# A minibinder at the surface of virginiamycin B lyase

The target was virginiamycin B lyase from Clostridiaceae, possibly a single domain of it: MNIKISEYNLPIEKSGPYGITVGPDGAIWFTENAGNRIGRITTSGEFVEYPLPTKNAKPHAITSGKDGDLWFTEWGSNKIGRITPYGEITEYQIPTPVSEPHGLVLEPYGAIWFSEESDKIGQLVY

The starting design was a 64-residue minibinder: LSLNLKPSDFATPEGRQKVISEQARVNRQLIEEGLDGDPEAVLAVQKQGREIREEYKREEAAKQ

Modelled complex:
């Protein structure tokens, strides 16, 4: 078996990428935990950065949604975020304070499920 | 900071690529100016983009 590994430097140092997924547009989307941004890279290596409007959000995991959008957890600000491929961001407060949200996934029928280190599993229906 | 976009840019694949590139330019400028830590500055760019896209949707609806 022959594999090739290529690496791409992020355009901004100390961005701290975390979660990563394939987006609905075919590009690769990732969180920049330290940089407080959502990032996007094309398969040709072109980068776009999307600053989060909440300071110290500490974005963690990200996944594709059902309607051409992406959903991500904000560990530091206790929110679930949504971003469109055009960079429109909406943020939703998690009911439990300091829930410490981590991973999230899209289920086959369209809900988003996410883990909370506070010993809960959240479900977001939209 | 201003997005150099118009509603008709959303109509074609080429225009939609321009939307993404223009968003990248403005976001990079926000970061370079240190304004990415200012929620009002970040939200202002997002509102501008949303308004242009909503105008495109209104223009398309008016054709039907």
């Amino acid at each position: 078996m022959n594999i090739k590994i290529s690496e791409y430097n992020l355009p901004i140092e100390k961005s701290g990428p975390y979660g990563i997924t394939v987006g609905p547009d075919g590009a690769i989307w990732f969180t920049e935990n330290a940089g407080n941004r959502i990032g996007r890279i094309t398969t040709s290596g072109e980068f776009v950065e999307y600053p989060l409007p909440t300071k110290n959000a500490k974005p963690h995991a990200i996944t594709s949604g059902k309607d051409g959008d992406l959903w991500f957890t904000e560990w530091g600000s206790n929110k679930i975020g949504r971003i469109t491929p055009y960079g429109e961001i909406t943020e939703y407060q998690i009911p439990t304070p300091v829930s410490e949200p981590h991973g999230l996934v899209l289920e086959p029928y369209g809900a988003i499920w996410f883990s909370e280190e506070s010993d809960k599993i959240g479900q977001l229906v939209y | 900071l201003s997005l150099n976009l118009k509603p008709s840019d959303f109509a074609t694949p080429e225009g939609r690529q321009k939307v993404i590139s223009e968003q990248a330019r403005v976001n990079r400028q926000l970061i370079e100016e240190g304004l990415d830590g200012d929620p009002e500055a970040v939200l202002a760019v997002q509102k501008q983009g949303r308004e242009i896209r909503e105008e495109y949707k209104r223009e398309e609806a008016a054709k039907q």

The site consisted of strands and their neighbouring loops. The binder's second helix lay along the target strand carrying Val48, Glu49 and Pro51, while its third helix met target Pro51, Pro53, Lys55, Glu88 and Ile89. Several binder side chains gathered around Tyr86, in a target loop.

All structures and outcomes described here were computed predictions, and none was tested by experiment. Each mutant was built on the running best and compared with it. Substitutions came in pairs, so the share of either one could only be inferred.

## The helices around target Tyr86 and Ile89

Q46R and R50E, both in helix 3, were predicted to be very harmful. Binder Gln46 had rested against target Ile89, while Arg50 had only grazed the target stretch from Glu88 to Thr90. The mutant could not be placed reliably on the target. A new acid near target Glu88 may have been repelled, or a charge at position 46 may have suited its nonpolar neighbour poorly.

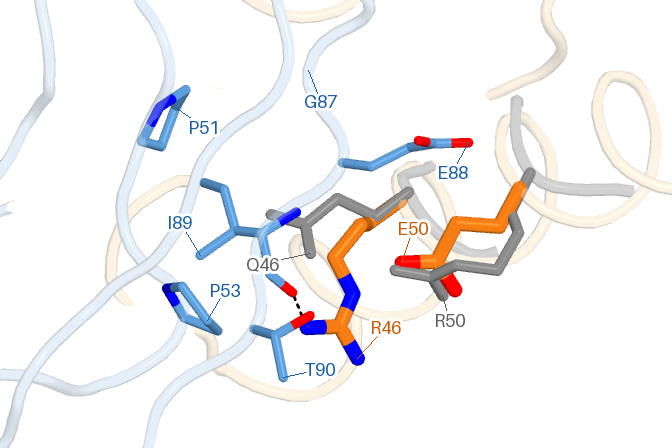
Q46R and R50E near target Glu88, Ile89 and Thr90, with old side chains in gray, new ones in orange and target residues in blue. In every panel, a dashed line is a polar contact in that particular model; the text goes by what most predictions agree on, which may be fewer bonds.

The mutant with R16Y in helix 2 and L43N in helix 3 ranked worse than the starting design. Binder Tyr16 kept the arginine's contact with target Tyr86 and added a hydrogen bond to target Asp25. Binder Asn43, however, scarcely reached target Pro53, where the leucine had packed, and binder Gln46 left target Ile89. The lost packing may have outweighed the gains, which included new contacts near the binder's N terminus.

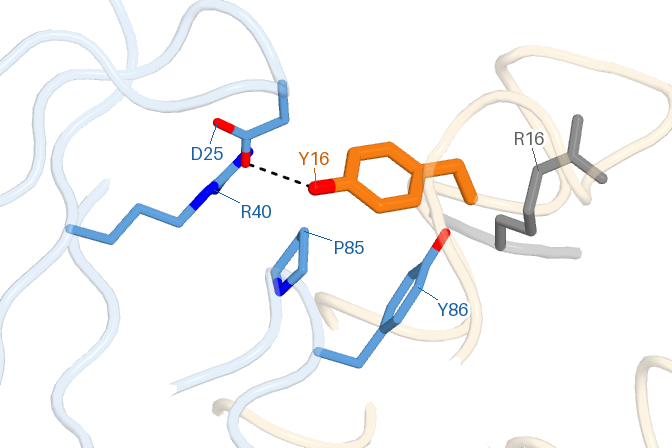
R16Y beside target Asp25, Arg40, Pro85 and Tyr86.

I20Y in helix 2 with R53H in helix 3 was predicted to be strongly beneficial, and this mutant became the running best. Binder Ile20 had only brushed target Arg40 and Pro85. The tyrosine lay against target Arg40, Val48, Pro85 and Tyr86, and hydrogen-bonded to target Asp25 and the Pro85 backbone. Binder His53 stayed on target Tyr86, with a hydrogen bond to target Glu88 replacing the arginine's salt bridge. Elsewhere, binder Gln23 gained a hydrogen bond to target Tyr50, and binder Asp36 lost its salt bridge to target Arg37. A broad ring covering an underused patch was a plausible explanation, although His53 may have contributed.

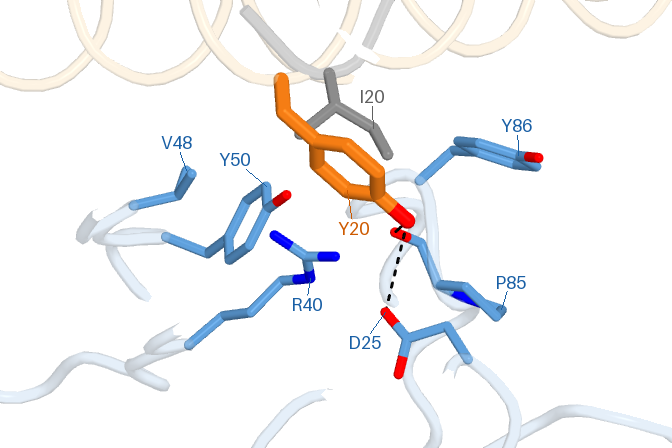
I20Y among target Asp25, Arg40, Val48, Pro85 and Tyr86.

## Helix 2 and the strand from target Phe47 to Pro51

With Y20T and R28N in helix 2, the design ranked far worse. The small Thr20 hardly reached the patch that the tyrosine had covered. Binder Arg28 had touched target Pro11, hydrogen-bonded to the target Phe47 backbone and formed a salt bridge with target Glu49, whereas the short, neutral asparagine only skimmed Glu49. Both replacements seemed to lack the necessary reach.

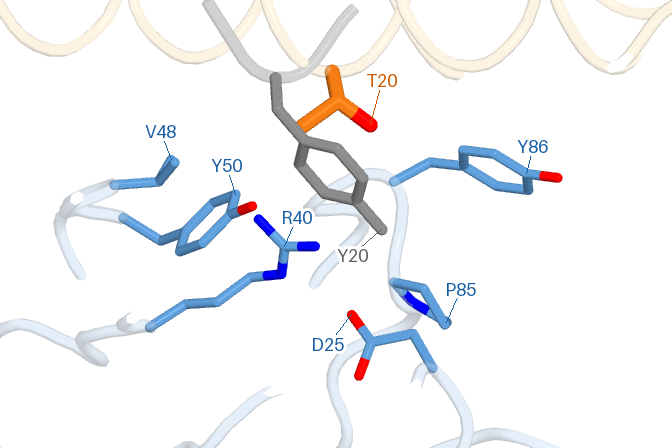
Y20T facing target Asp25, Arg40 and Pro85.

N27Q and I31G, further along helix 2, were predicted to be highly deleterious. Binder Asn27 had hydrogen-bonded to the target Glu49 backbone, and binder Ile31 had leaned on target Ile12, Arg37 and Pro51. No dependable arrangement emerged for the mutant. Glutamine's extra carbon could have misplaced the amide, while glycine offered no side chain for packing and may have loosened the helix.

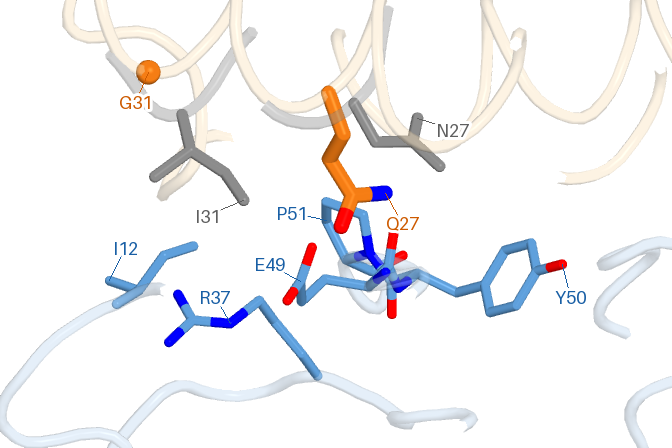
N27Q and I31G laid onto the earlier design's pose, near target Ile12, Glu49 and Pro51.

Combining A24L in helix 2 with V42N in helix 3 gave a mutant that ranked much worse. Binder Ala24 had sat against target Val48, and binder Val42 against target Pro51 and Pro53. The new geometry was uncertain, but leucine may have crowded a close approach, and the polar asparagine was probably a poor partner for proline rings.

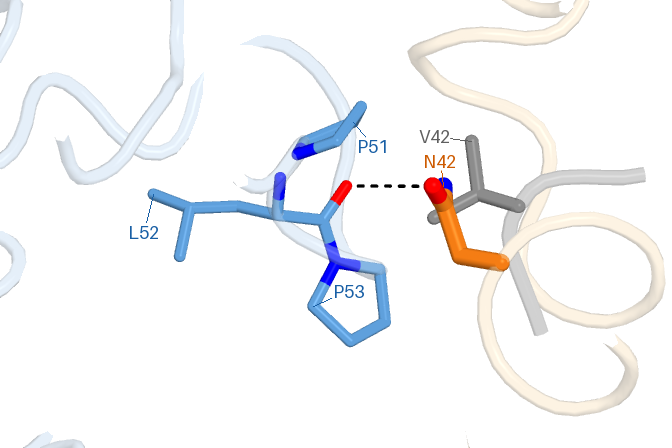
V42N beside target Pro51, Leu52 and Pro53.

The helix 2 pair R28L and I31Q was predicted to be harmful. Both new side chains touched target Ile12. Binder Leu28, though, lost the arginine's salt bridge to target Glu49 and its backbone hydrogen bond, and binder Gln31 lacked the isoleucine's contacts with target Arg37 and Pro51. Leucine's new nonpolar contact apparently did not repay those losses.

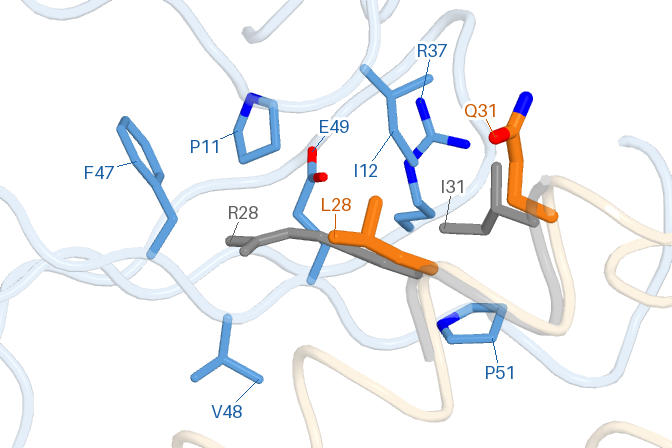
R28L and I31Q near target Pro11, Ile12, Glu49 and Pro51.

Y20G with I31A ranked far below the running best. These substitutions removed the binder's ring from the patch around target Arg40 and shortened the side chain facing target Ile12 and Pro51. The prediction gave no trustworthy placement, consistent with helix 2 losing support at widely separated points.

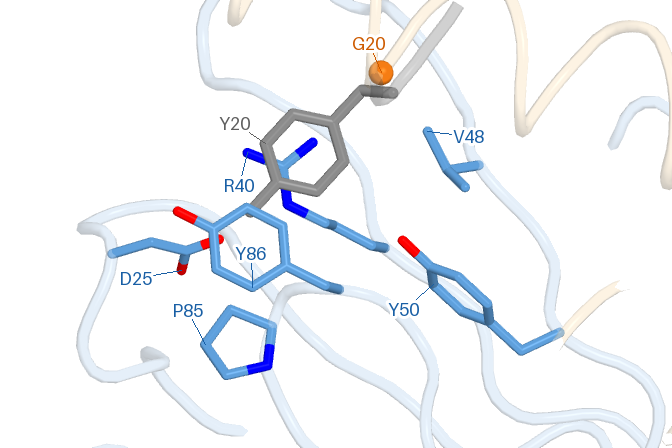
Y20G opposite target Arg40, Val48, Pro85 and Tyr86.

A24I and L30F, also in helix 2, were predicted to be severely harmful. Binder Ala24 had contacted target Val48, and binder Leu30 had contacted target Pro51. The mutant's contacts could not be established. Both side chains grew, and, as with leucine at position 24, there may have been too little room between helix and strand.

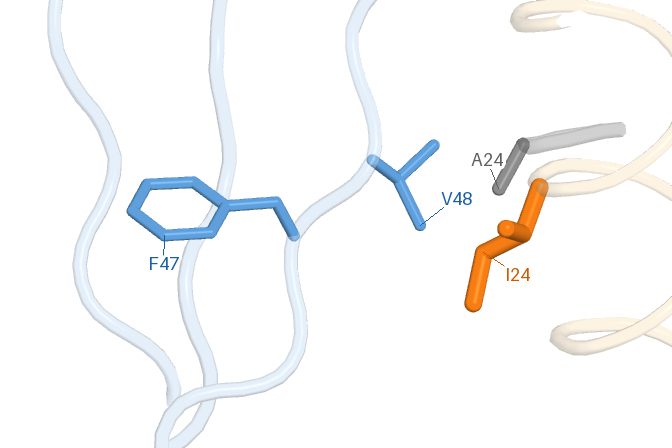
A24I next to target Phe47 and Val48.

The mutant carrying Y20H and V42T ranked far worse. Binder His20 touched and hydrogen-bonded to target Arg40, but gave up the tyrosine's contacts with target Asp25, Val48, Pro85 and Tyr86. In helix 3, Thr42 still met target Pro51 and Pro53, now with a hydroxyl in place of a methyl group. The smaller ring, the added polarity against the prolines, or both could have been responsible.

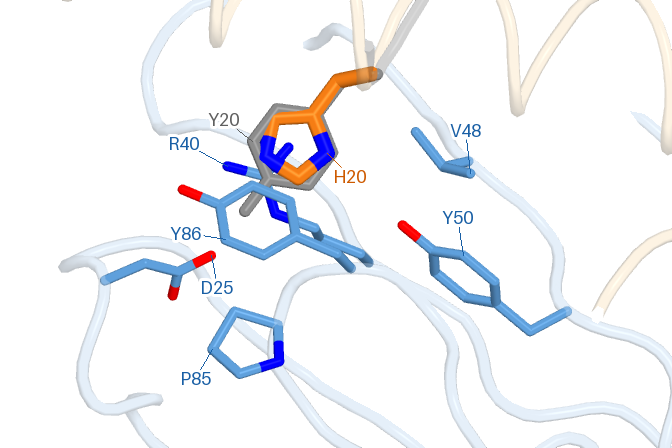
Y20H with target Asp25, Arg40, Val48 and Tyr86.

N27E in helix 2 and G49I in helix 3 were together predicted to be strongly deleterious. Binder Asn27 had bonded to the backbone of target Glu49, while the binder's own Gly49 had made no consistent target contact. No reliable complex was obtained. Glutamate lacked asparagine's hydrogen-bond donor and brought negative charge toward an acidic residue, and isoleucine may have disturbed the binder's internal packing.

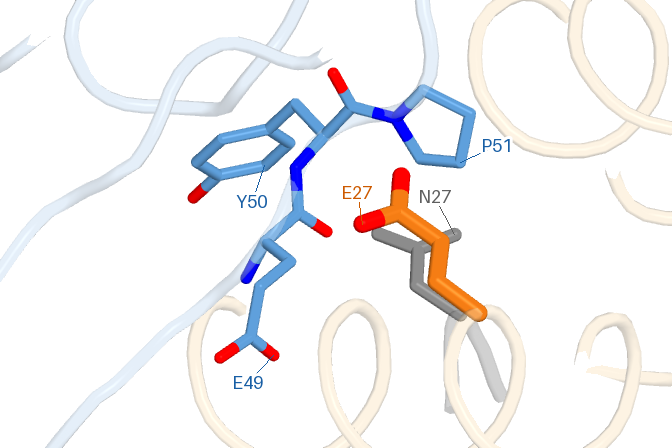
N27E laid onto the earlier design's pose, beside target Glu49, Tyr50 and Pro51.

## The binder's loop and helix 3

G37E, in the loop before helix 3, and R50H, within that helix, were predicted to be helpful. Binder Gly37 had made only glancing contact with target Lys55, and the glutamate formed a salt bridge with it. Binder His50 lay against target Glu88, as the arginine had. The new charge pair was the more visible explanation, but its effect was not separated from the histidine's. Both substitutions joined Tyr20 and His53 in the running best.

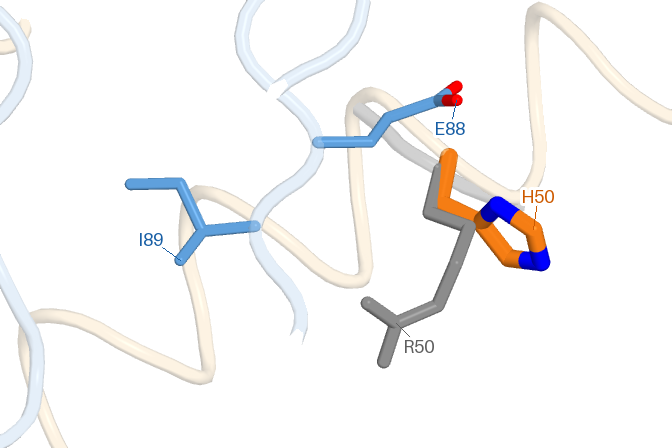
R50H beside target Glu88 and Ile89.

Q46D with the reversion H53R, both in helix 3, ranked much worse than this new running best. Binder Asp46 exchanged glutamine's packing against target Ile89 for a hydrogen bond to its backbone, and binder Arg53 regained the salt bridge to target Glu88. In helix 2, Tyr20 lost contact with target Tyr86, and Arg28 lost its bond to the target Phe47 backbone. The new polar contacts may have come at the expense of the wider fit.

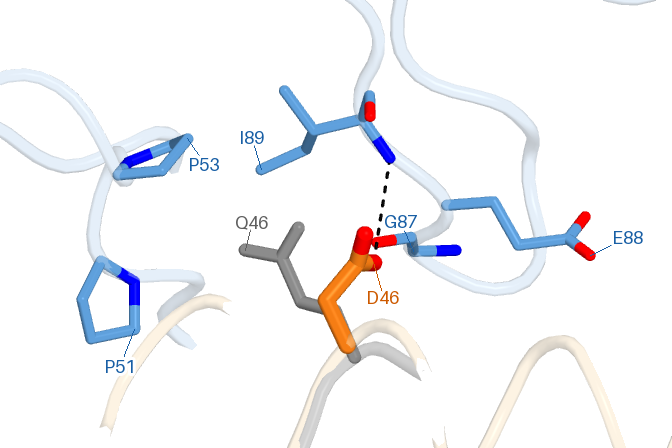
Q46D near target Pro53, Glu88 and Ile89.

## The patches around target Arg40 and Pro51

Y20W and Q23W, a turn apart in helix 2, were predicted to be very deleterious. Binder Trp20 contacted target Trp29, Arg40, Tyr50 and Pro85, without the tyrosine's hydrogen bonds. Binder Trp23 kept glutamine's bond to the target Tyr86 backbone but lost the one to target Tyr50. Binder Arg28 also lost its salt bridge to target Glu49, suggesting that the bulky rings altered how the helix sat.

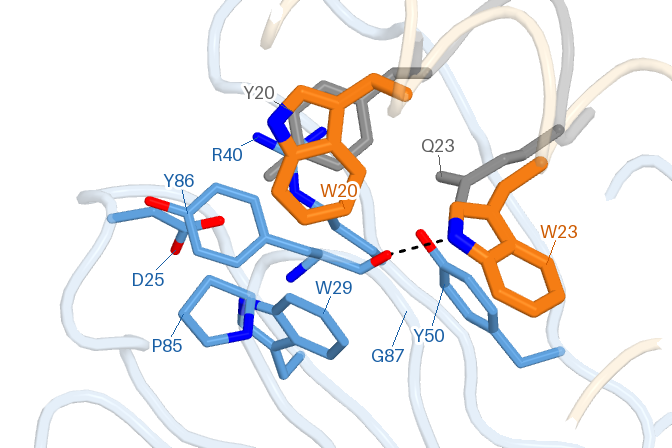
Y20W and Q23W among target Trp29, Arg40, Tyr50, Pro85 and Tyr86.

Y20F with I31V was predicted to be neutral, and the running best was retained. Binder Phe20 still lay against target Arg40, Val48 and Tyr86, although the bonds to target Asp25 and the Pro85 backbone were gone. Binder Val31 kept target Ile12 but no longer reached Pro51. Unless the substitutions offset each other, this implied that the six-membered ring at position 20 mattered more than its hydroxyl.

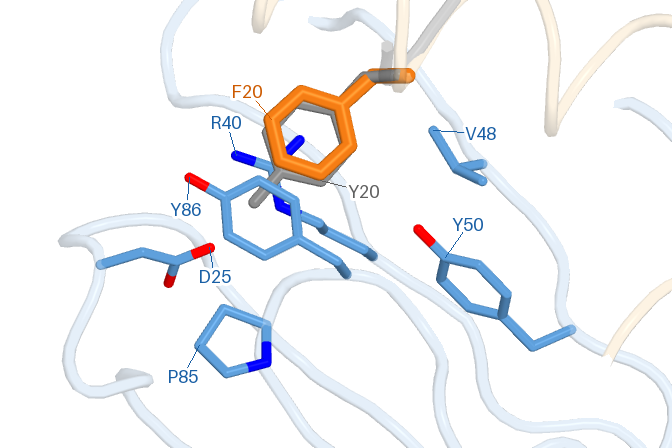
Y20F facing target Asp25, Arg40, Val48 and Tyr86.

In helix 3, L43I and Q46M were predicted to be harmless, ranking about level with the running best, and were not carried forward. Binder Ile43 took over leucine's contact with target Pro53. Binder Met46 preserved the contact with target Ile89 and also touched target Glu88. Uncharged side chains of similar size seemed able to do the same work at these positions.

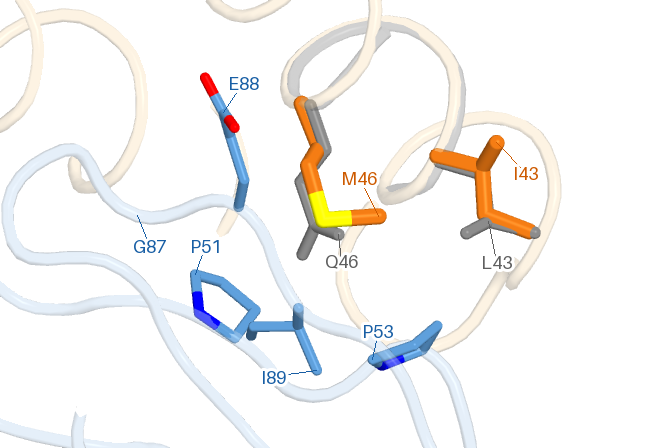
L43I and Q46M near target Pro53, Glu88 and Ile89.

Introducing Y20Q and R28F into helix 2 made the design rank far worse. Binder Gln20 hydrogen-bonded to target Arg40, Tyr50 and the Pro85 backbone, but of the tyrosine's packing partners it retained only Arg40. Binder Phe28 made no lasting target contact, where arginine had paired with target Glu49. Hydrogen bonds at position 20 apparently could not make up for losing both the ring and the arginine.

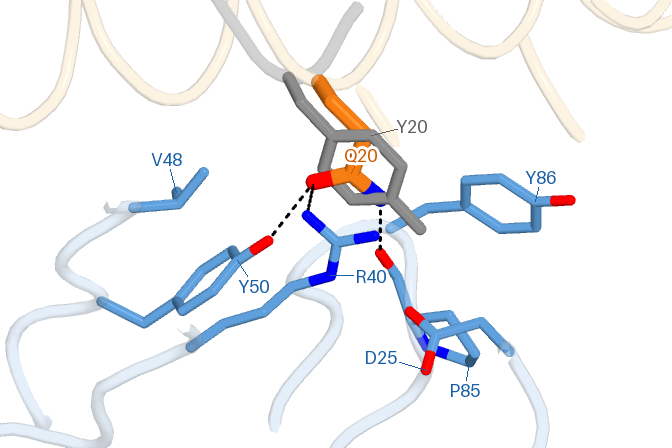
Y20Q beside target Arg40, Tyr50 and Pro85.

I31W in helix 2 and V42W in helix 3 were predicted to be extremely harmful. Binder Ile31 and Val42 had both rested on target Pro51, the former also meeting target Ile12 and the latter target Pro53. The mutant's position on the target was unresolved. Tryptophans were probably too large for spaces that compact, branched side chains had occupied.

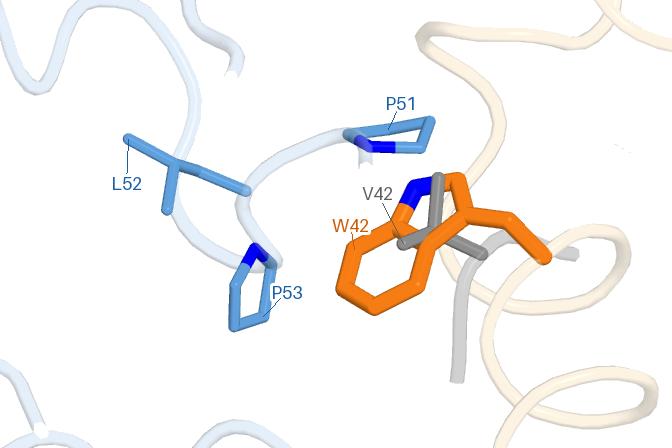
V42W next to target Pro51, Leu52 and Pro53.

V19Y in helix 2, paired with V42W, ranked much worse. Binder Val19 had scarcely met target Tyr86, whereas the tyrosine lay against it and hydrogen-bonded to its backbone and to target Tyr50. Binder Trp42 contacted target Ile12, Glu49 and Pro51, giving up the valine's contact with Pro53. The whole binder shifted, so that Arg28 gained a salt bridge to target Glu46, but Tyr20 left target Val48 and Gln23 left target Tyr50. Making room for the added bulk may have cost more than the new contacts returned.

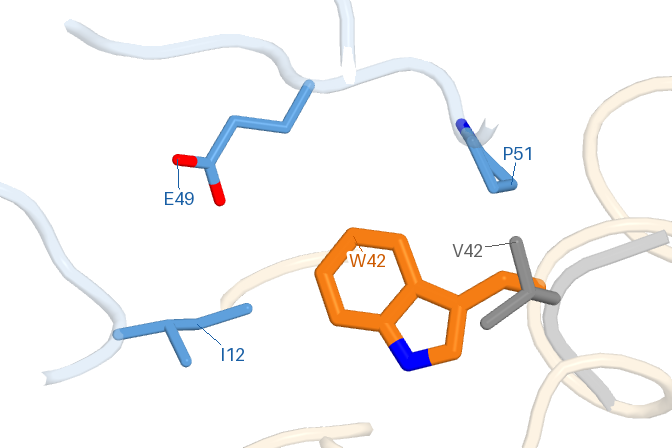
V42W with the old binder laid onto the new pose, near target Ile12, Glu49 and Pro51.

## The interface as a whole

The overall best design carried I20Y, G37E, R50H and R53H, ranked far better than the start, and had a confidently predicted interface: LSLNLKPSDFATPEGRQKVYSEQARVNRQLIEEGLDEDPEAVLAVQKQGHEIHEEYKREEAAKQ

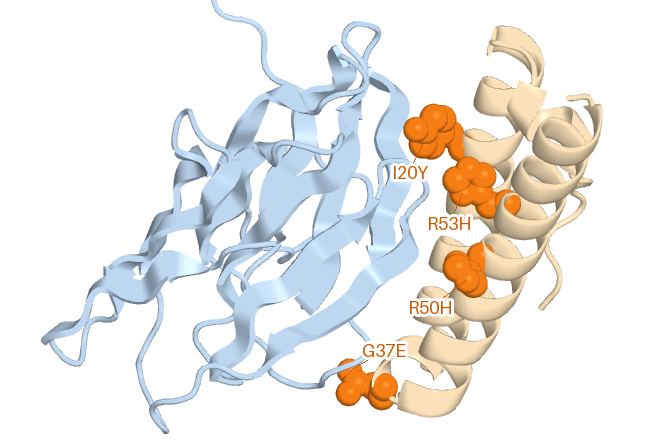
The final complex, with the target in pale blue, the binder in pale orange and side chains that differ from the start as orange spheres.

As far as paired substitutions could show, the predictions favored a six-membered aromatic ring at binder position 20, against target Arg40, Val48 and Tyr86. Tyrosine and phenylalanine both served, while mutants with smaller side chains or tryptophan ranked much worse. Along the same helix they favored a small Ala24 against target Val48, Gln23 bonded to target Tyr50, Asn27 bonded to the target Glu49 backbone, and a long, positive Arg28 paired with that glutamate's side chain.

Around target Ile12, Pro51 and Pro53, the preference was for moderately sized aliphatic binder residues: isoleucine or valine at 31, valine at 42, and leucine or isoleucine at 43. Uncharged glutamine or methionine suited position 46, beside target Ile89. The best design also offered Glu37 to target Lys55, and His50 and His53 to target Glu88, although their individual worth remained unknown.

The predictions disfavored mutants with extra bulk at binder position 24, tryptophan or polar residues at 31 or 42, glycine or alanine at 31, a charge at 46, or a replacement for Asn27 or Arg28. They favored adding contacts while the existing packing stayed in place, since several mutants gained hydrogen bonds or salt bridges, disturbed that packing and ranked worse.